A minibinder against SpoIIAA-like from Mariprofundus

Target sequence: MPHSIVWEPEGIFRAFSGIVSGEEILESNLVLYDDVRFESARYIINNFTEISGHAIEPDHLSAFASTDEMISQLKHEFKIALIVPQDAYVGLARRLCAITNNKLFEYRIFNTVDDARKWVKISSE

Starting binder sequence: MSKETRKLKRAAKITRRRRRKGVPGPELAAVKFMARGYKKVRKNPKERKEYLKEALKINYEFAKERKKQ

Predicted complex (target, then binder):
């Protein structure tokens, strides 16, 4: 259970620590999707800067993408920020972004919380 | 177990059987099929959670099966 979820007025801040598995993320996503606050959320910021390692496989990424695509059919525009701790994790994050063909969920990779927060606050007005 | 979760599990079982036998057929992973079922149960917290767990499991299992081929 090395992650936290903070519900904000317009979005979600989720921070991971320790060794993060694909199963932990799948279970965490279930918690998010099952929460009534998710329906009005406009973004999620996933902060991986404090992890010490991961056990995320390509089939975990495929499962995330398929589930996100399913959920997006019933949601408005939603921004997904992925904050990676270093260049070694960029490839994994890019693979997720590349396999998502989702019209309403927008994914973007960041190195810092500040940049991610600036991006998720950008209105599409 | 909700009707929609039973339908989802049945559809996955049929898809797996077709794949094992090499019989052509529609792909269960069609996002619209899963989304329609989710829409029907989403206002019932217990059924919604049950459906989401099954949908995640199925998506993960099919991703693993494609890797074996």

Every structure and binding outcome described here came from computation, not from experiment.

Swapping Asn59Leu into the starting binder was predicted to leave it a weaker binder. Asn59 had touched target Ser66 and hydrogen-bonded to Thr67. Leucine cannot make that bond, which may have mattered here, but the variant could not be placed reliably. The starting design remained the running best.

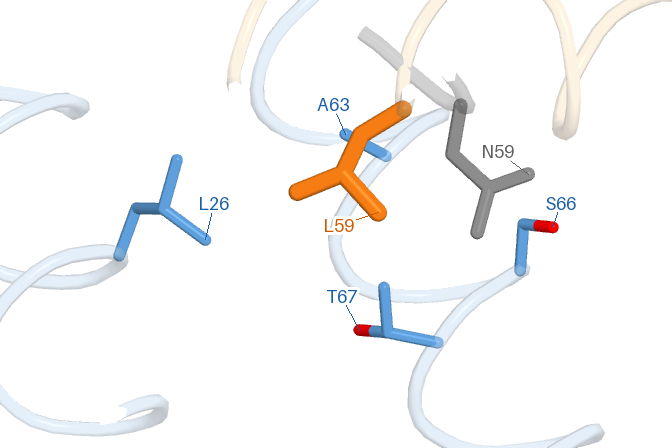
Asn59Leu near target Ser66 and Thr67, with the old side chain gray, the new one orange and target residues blue. Here and below, any dashes link polar atoms that lie close in one sampled model; the discussion ignores those that don't recur across predictions.

With Val31Thr, Lys39Glu and Ala55Arg, the modelled grip was looser than before. These positions had lain against target Glu69, Met70 and Leu74. Added polarity may have suited that largely greasy patch poorly, though the variant's placement was uncertain.

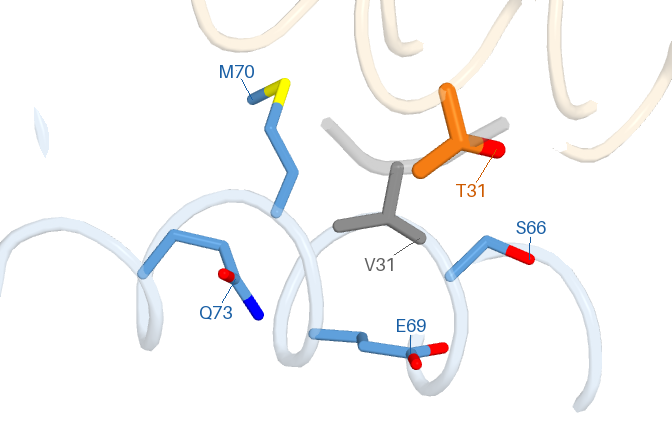
Val31Thr overlaid on the earlier pose, near target Glu69 and Met70.

Once Leu28Lys and Leu56Phe were introduced, the predicted interaction strengthened, and both were carried forward. Leu56 had touched target Leu30 and Thr67; the larger ring also reached Asn29, Tyr33 and Met70. The hydrogen bond from binder Asn59 moved from target Thr67 to Ser66. Position 28 made no lasting contact, so fuller packing at 56 was the likelier cause, although it was not tested alone.

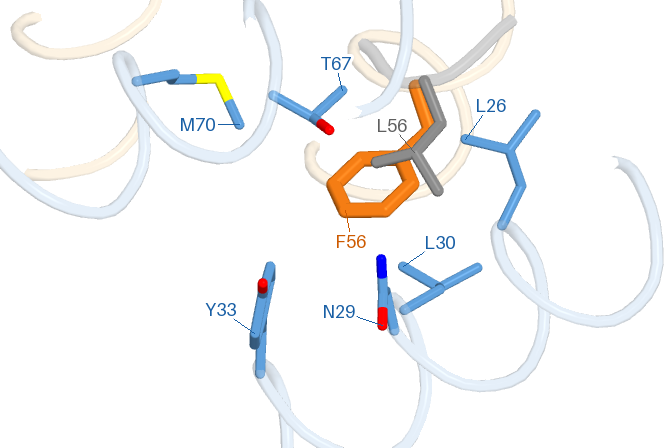
Leu56Phe among target Asn29, Leu30, Tyr33, Thr67 and Met70.

Swapping in Tyr38Met and Lys53Phe left a much weaker binder in the prediction, and the pair was dropped. Tyr38 had rested on target Leu74, and Lys53 on Leu30. No dependable model of the complex emerged to show which substitution did the harm.

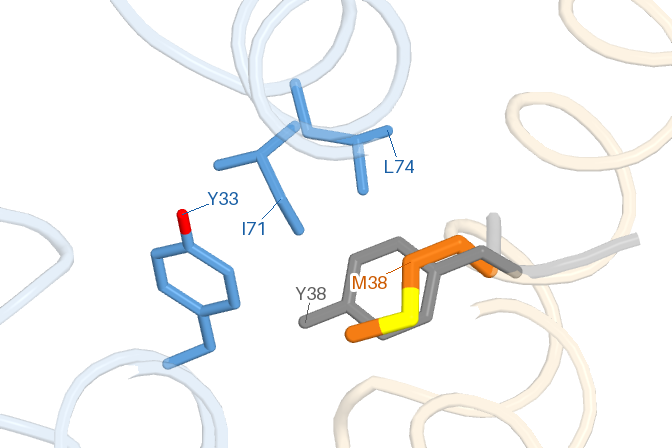
Tyr38Met near target Tyr33, Ile71 and Leu74.

The computed grip of the Phe56Leu, Lys64Arg and Lys67Ala variant was looser than that of the running best. Leu56 gave up target Asn29 and Met70, and Ala67 lost a salt bridge to target Glu57. New salt bridges, from Arg64 to target Asp59 and Lys28 to target Glu69, did not compensate, consistent with the ring at 56 being valuable.

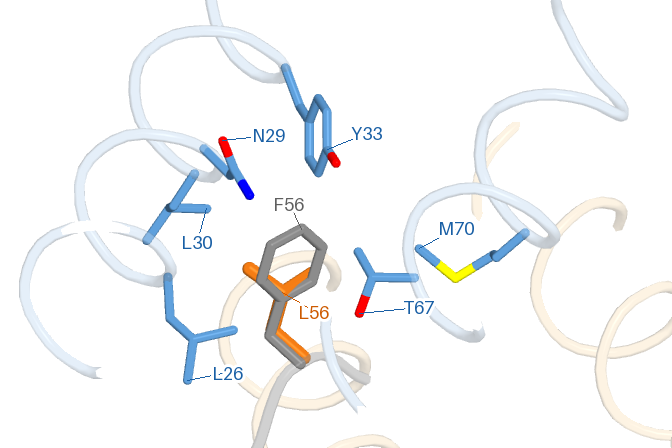
Phe56Leu among target Asn29, Leu30, Tyr33 and Met70.

Once Lys53Gln was introduced, the predicted interaction stayed much as it was, and the substitution was not kept. Glutamine leaned on target Leu30 as lysine had, suggesting that this contact did not need a positive charge.

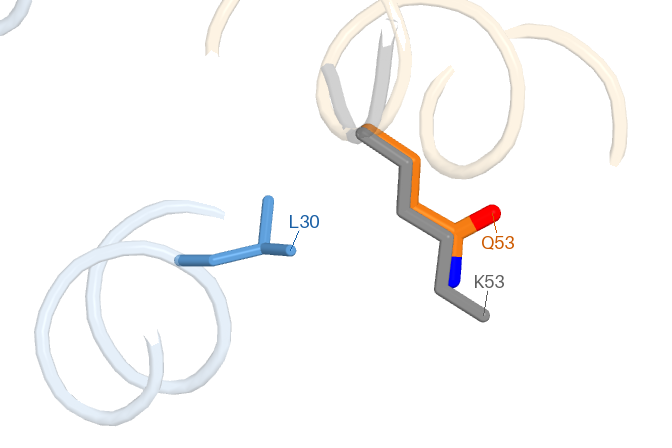
Lys53Gln beside target Leu30.

Swapping in Met34Val and Phe56Asp was expected to leave a far weaker binder, and both were discarded. Met34 had covered target Met70, and Phe56 the patch around Leu30 and Tyr33. The binding mode became uncertain, but shortening one side chain and charging the other probably spoiled the hydrophobic fit.

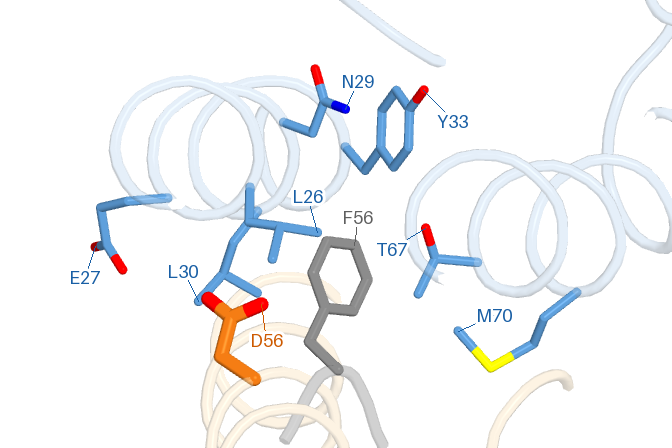
Phe56Asp overlaid on the earlier pose, near target Leu30 and Tyr33.

The Val31Ile, Lys32Asp and Asn59Leu variant's predicted grip was tighter, making it the running best. Ile31 kept target Glu69 and Met70 and added Ser66, while Asp32 gained a hydrogen bond to target Gln73. Leu59 traded its predecessor's hydrogen bond for packing against target Ser66 and Thr67, and Phe56 lost touch with target Met70. Asn59Leu alone had hurt the starting design, so either its effect depended on context or its companions outweighed it.

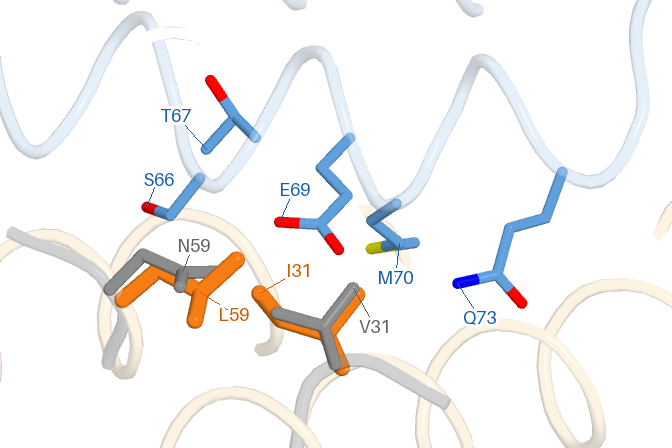
Val31Ile and Asn59Leu near target Ser66, Thr67, Glu69 and Met70.

Once Ala63Asp was introduced, the modelled interaction weakened, and alanine was retained. It had fitted against target Asp59, Ser62 and Ala63. Aspartate kept Ser62 and hydrogen-bonded to the backbone of target Ala63, but lost Asp59, plausibly because the two acids repelled each other.

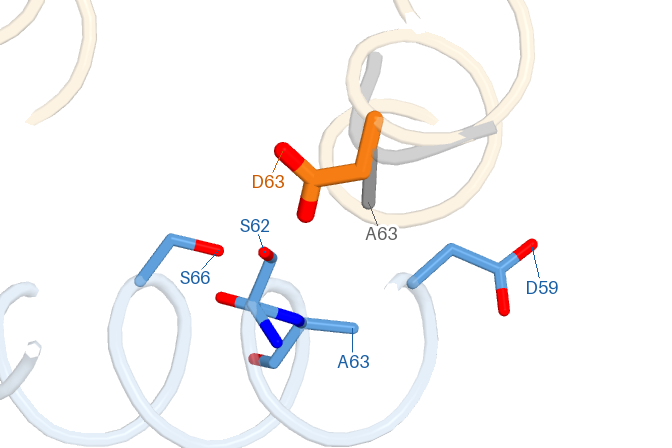
Ala63Asp near target Asp59, Ser62 and Ala63.

Swapping in Pro26Ala was predicted to leave a much stronger binder, which became the running best. Neither residue held a steady contact with the target, but binder Lys28 gained a salt bridge to target Glu69, and Phe56 reached target Ile71. Removing proline may have let the second helix settle more favorably; the contacts alone did not explain so large a gain.

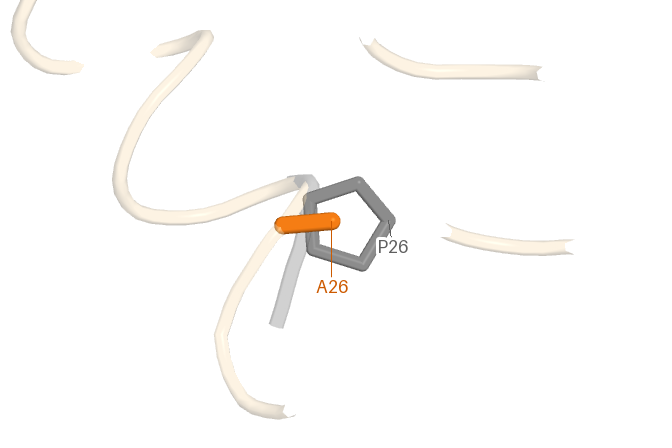
Pro26Ala, with no target residue close enough to be drawn.

With Met34Tyr and Lys49Pro, the computed grip was about the same, and neither was adopted. Tyr34 took over the packing on target Met70, while Pro49 only grazed target Asp34, where lysine had rested. Binder Arg42 lost its hydrogen bond to the backbone of target Leu74. Both positions appeared tolerant, unless opposing effects cancelled.

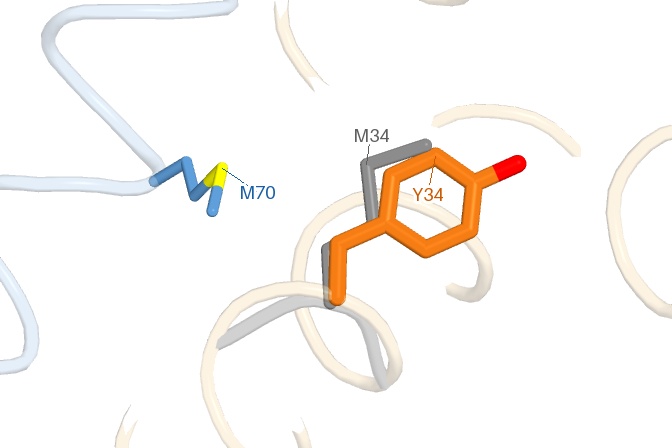
Met34Tyr beside target Met70.

Once Ile31Leu, Lys39Asp and Ala63Asp were introduced, the predicted interaction weakened sharply, and all three were dropped. Leu31 kept the same partners, Asp39 still touched target Leu74, and Asp63 again lost target Asp59. Since Ala63Asp had already hurt on its own, it probably contributed, perhaps compounded by a second new acid facing an acidic target surface.

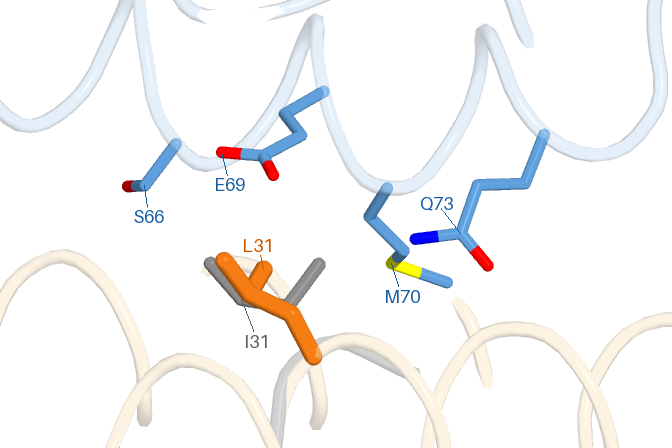
Ile31Leu near target Ser66, Glu69 and Met70.

Swapping in Lys39Tyr, Ala55Pro and Tyr60Arg gave a far weaker binder in the model, so the running best stood. Tyr60 had hydrogen-bonded to target Glu23 and His60 and lain against Leu26, while Ala55 and Lys39 had met target Met70 and Leu74. The variant had no trustworthy docked position. Losing that ring or putting proline inside the third helix could each have been responsible.

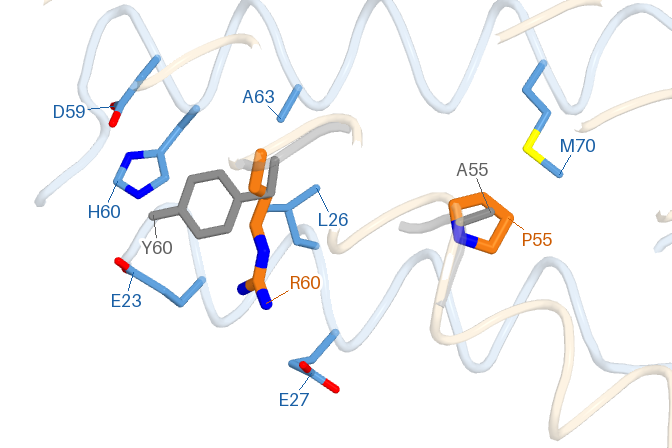
Tyr60Arg and Ala55Pro overlaid on the earlier pose, near target Glu23, Leu26, His60 and Met70.

The Leu52Phe and Phe56Glu variant's expected grip was looser, and it was set aside. Phe52 kept target Leu30 and Tyr33, left Asp34, and spread to Thr67, Met70 and Ile71. Glu56 touched only target Leu26. The new ring seemed to occupy part of the vacated patch without making up for the old one.

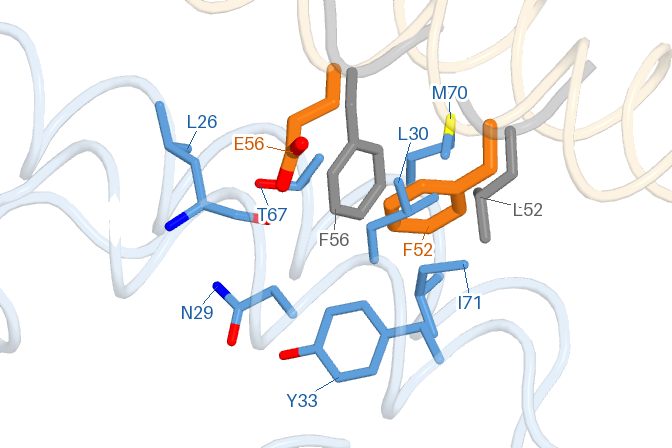
Leu52Phe and Phe56Glu near target Leu26, Leu30, Tyr33 and Ile71.

Once Asp32Glu, Arg48Glu and Leu59Gly were introduced, the computed interaction weakened greatly, and none was kept. Arg48 had formed salt bridges with target Asp34 and Glu39, which glutamate would be expected to repel. Glycine removed the side chain that had met target Ser66 and Thr67, and Asp32 had bonded to target Gln73. With the complex poorly defined, these costs could not be separated.

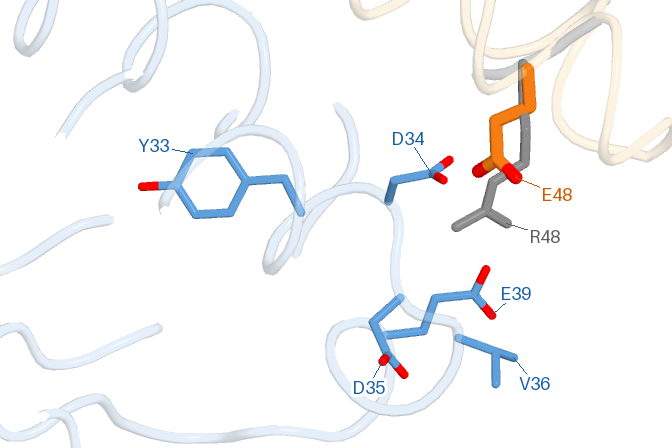
Arg48Glu overlaid on the earlier pose, near target Asp34 and Glu39.

Swapping in Tyr38Met and Phe56Asp was predicted to leave a weaker binder, so the running best was unchanged. Met38 held target Leu74 but lost Met70, and Asp56 retained only target Leu30. Both had appeared in earlier losing steps, and the thinner packing again suggested a preference for aromatic rings here.

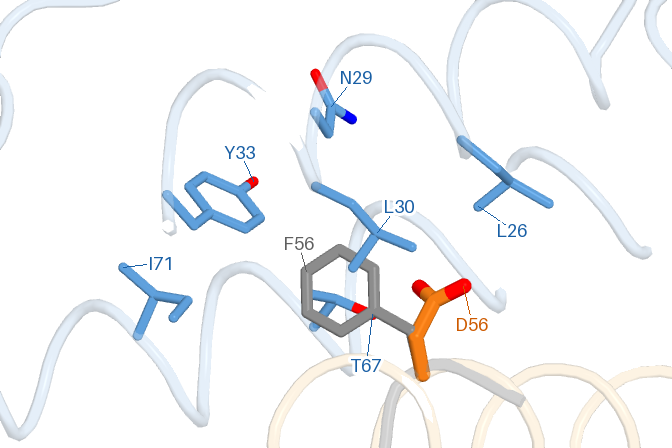
Phe56Asp among target Asn29, Leu30, Tyr33, Thr67 and Ile71.

With Leu52Val and Leu59Val, the modelled grip was far looser, and the pair was rejected. Leu52 had reached target Leu30, Tyr33 and Asp34, and Leu59 had covered Ser66 and Thr67. Valine is shorter and less favorable in helices, either of which might explain the loss, but no reliable arrangement was found.

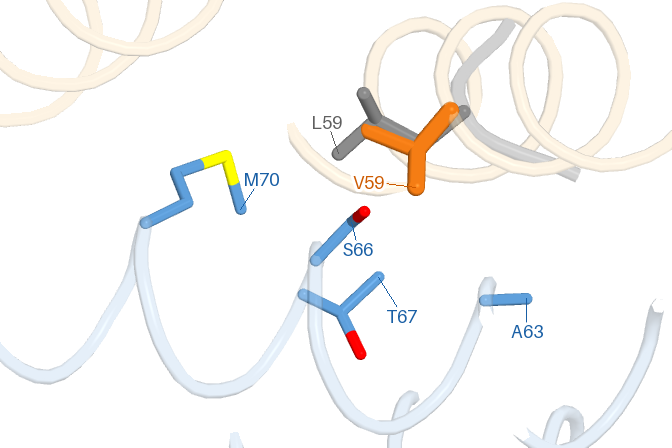
Leu59Val near target Ser66 and Thr67.

The best design overall carried Pro26Ala, Leu28Lys, Val31Ile, Lys32Asp, Leu56Phe and Asn59Leu. It was predicted to bind far better than the start, with a confidently modelled interface.

Final binder sequence: MSKETRKLKRAAKITRRRRRKGVPGAEKAAIDFMARGYKKVRKNPKERKEYLKEAFKILYEFAKERKKQ

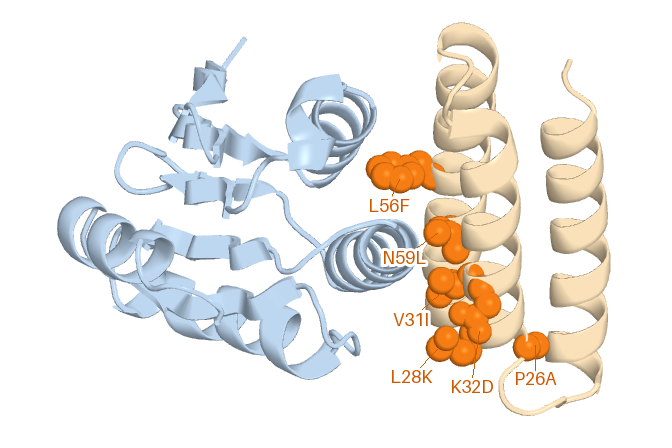
The final complex, with the target pale blue, the binder pale orange and side chains that differ from the start as orange spheres.

The predictions favored hydrophobic coverage of target Leu30, Tyr33, Thr67, Met70, Ile71 and Leu74. On the binder, that meant phenylalanine at 56, leucine at 52 and 59, isoleucine at 31, tyrosine at 38 and a large side chain at 34. Around this core, the favored design paired Arg48 with target Asp34 and Glu39, Lys28 with target Glu69, Asp32 with target Gln73, and Tyr60 with target Glu23 and His60. Most of these preferences were inferred from combined substitutions.

Single substitutions supported alanine over proline at binder position 26, alanine over aspartate at 63, and either lysine or glutamine at 53. The predictions otherwise argued, less directly, against acids at binder positions 39, 48 and 56, proline at 55, and smaller side chains in the hydrophobic core.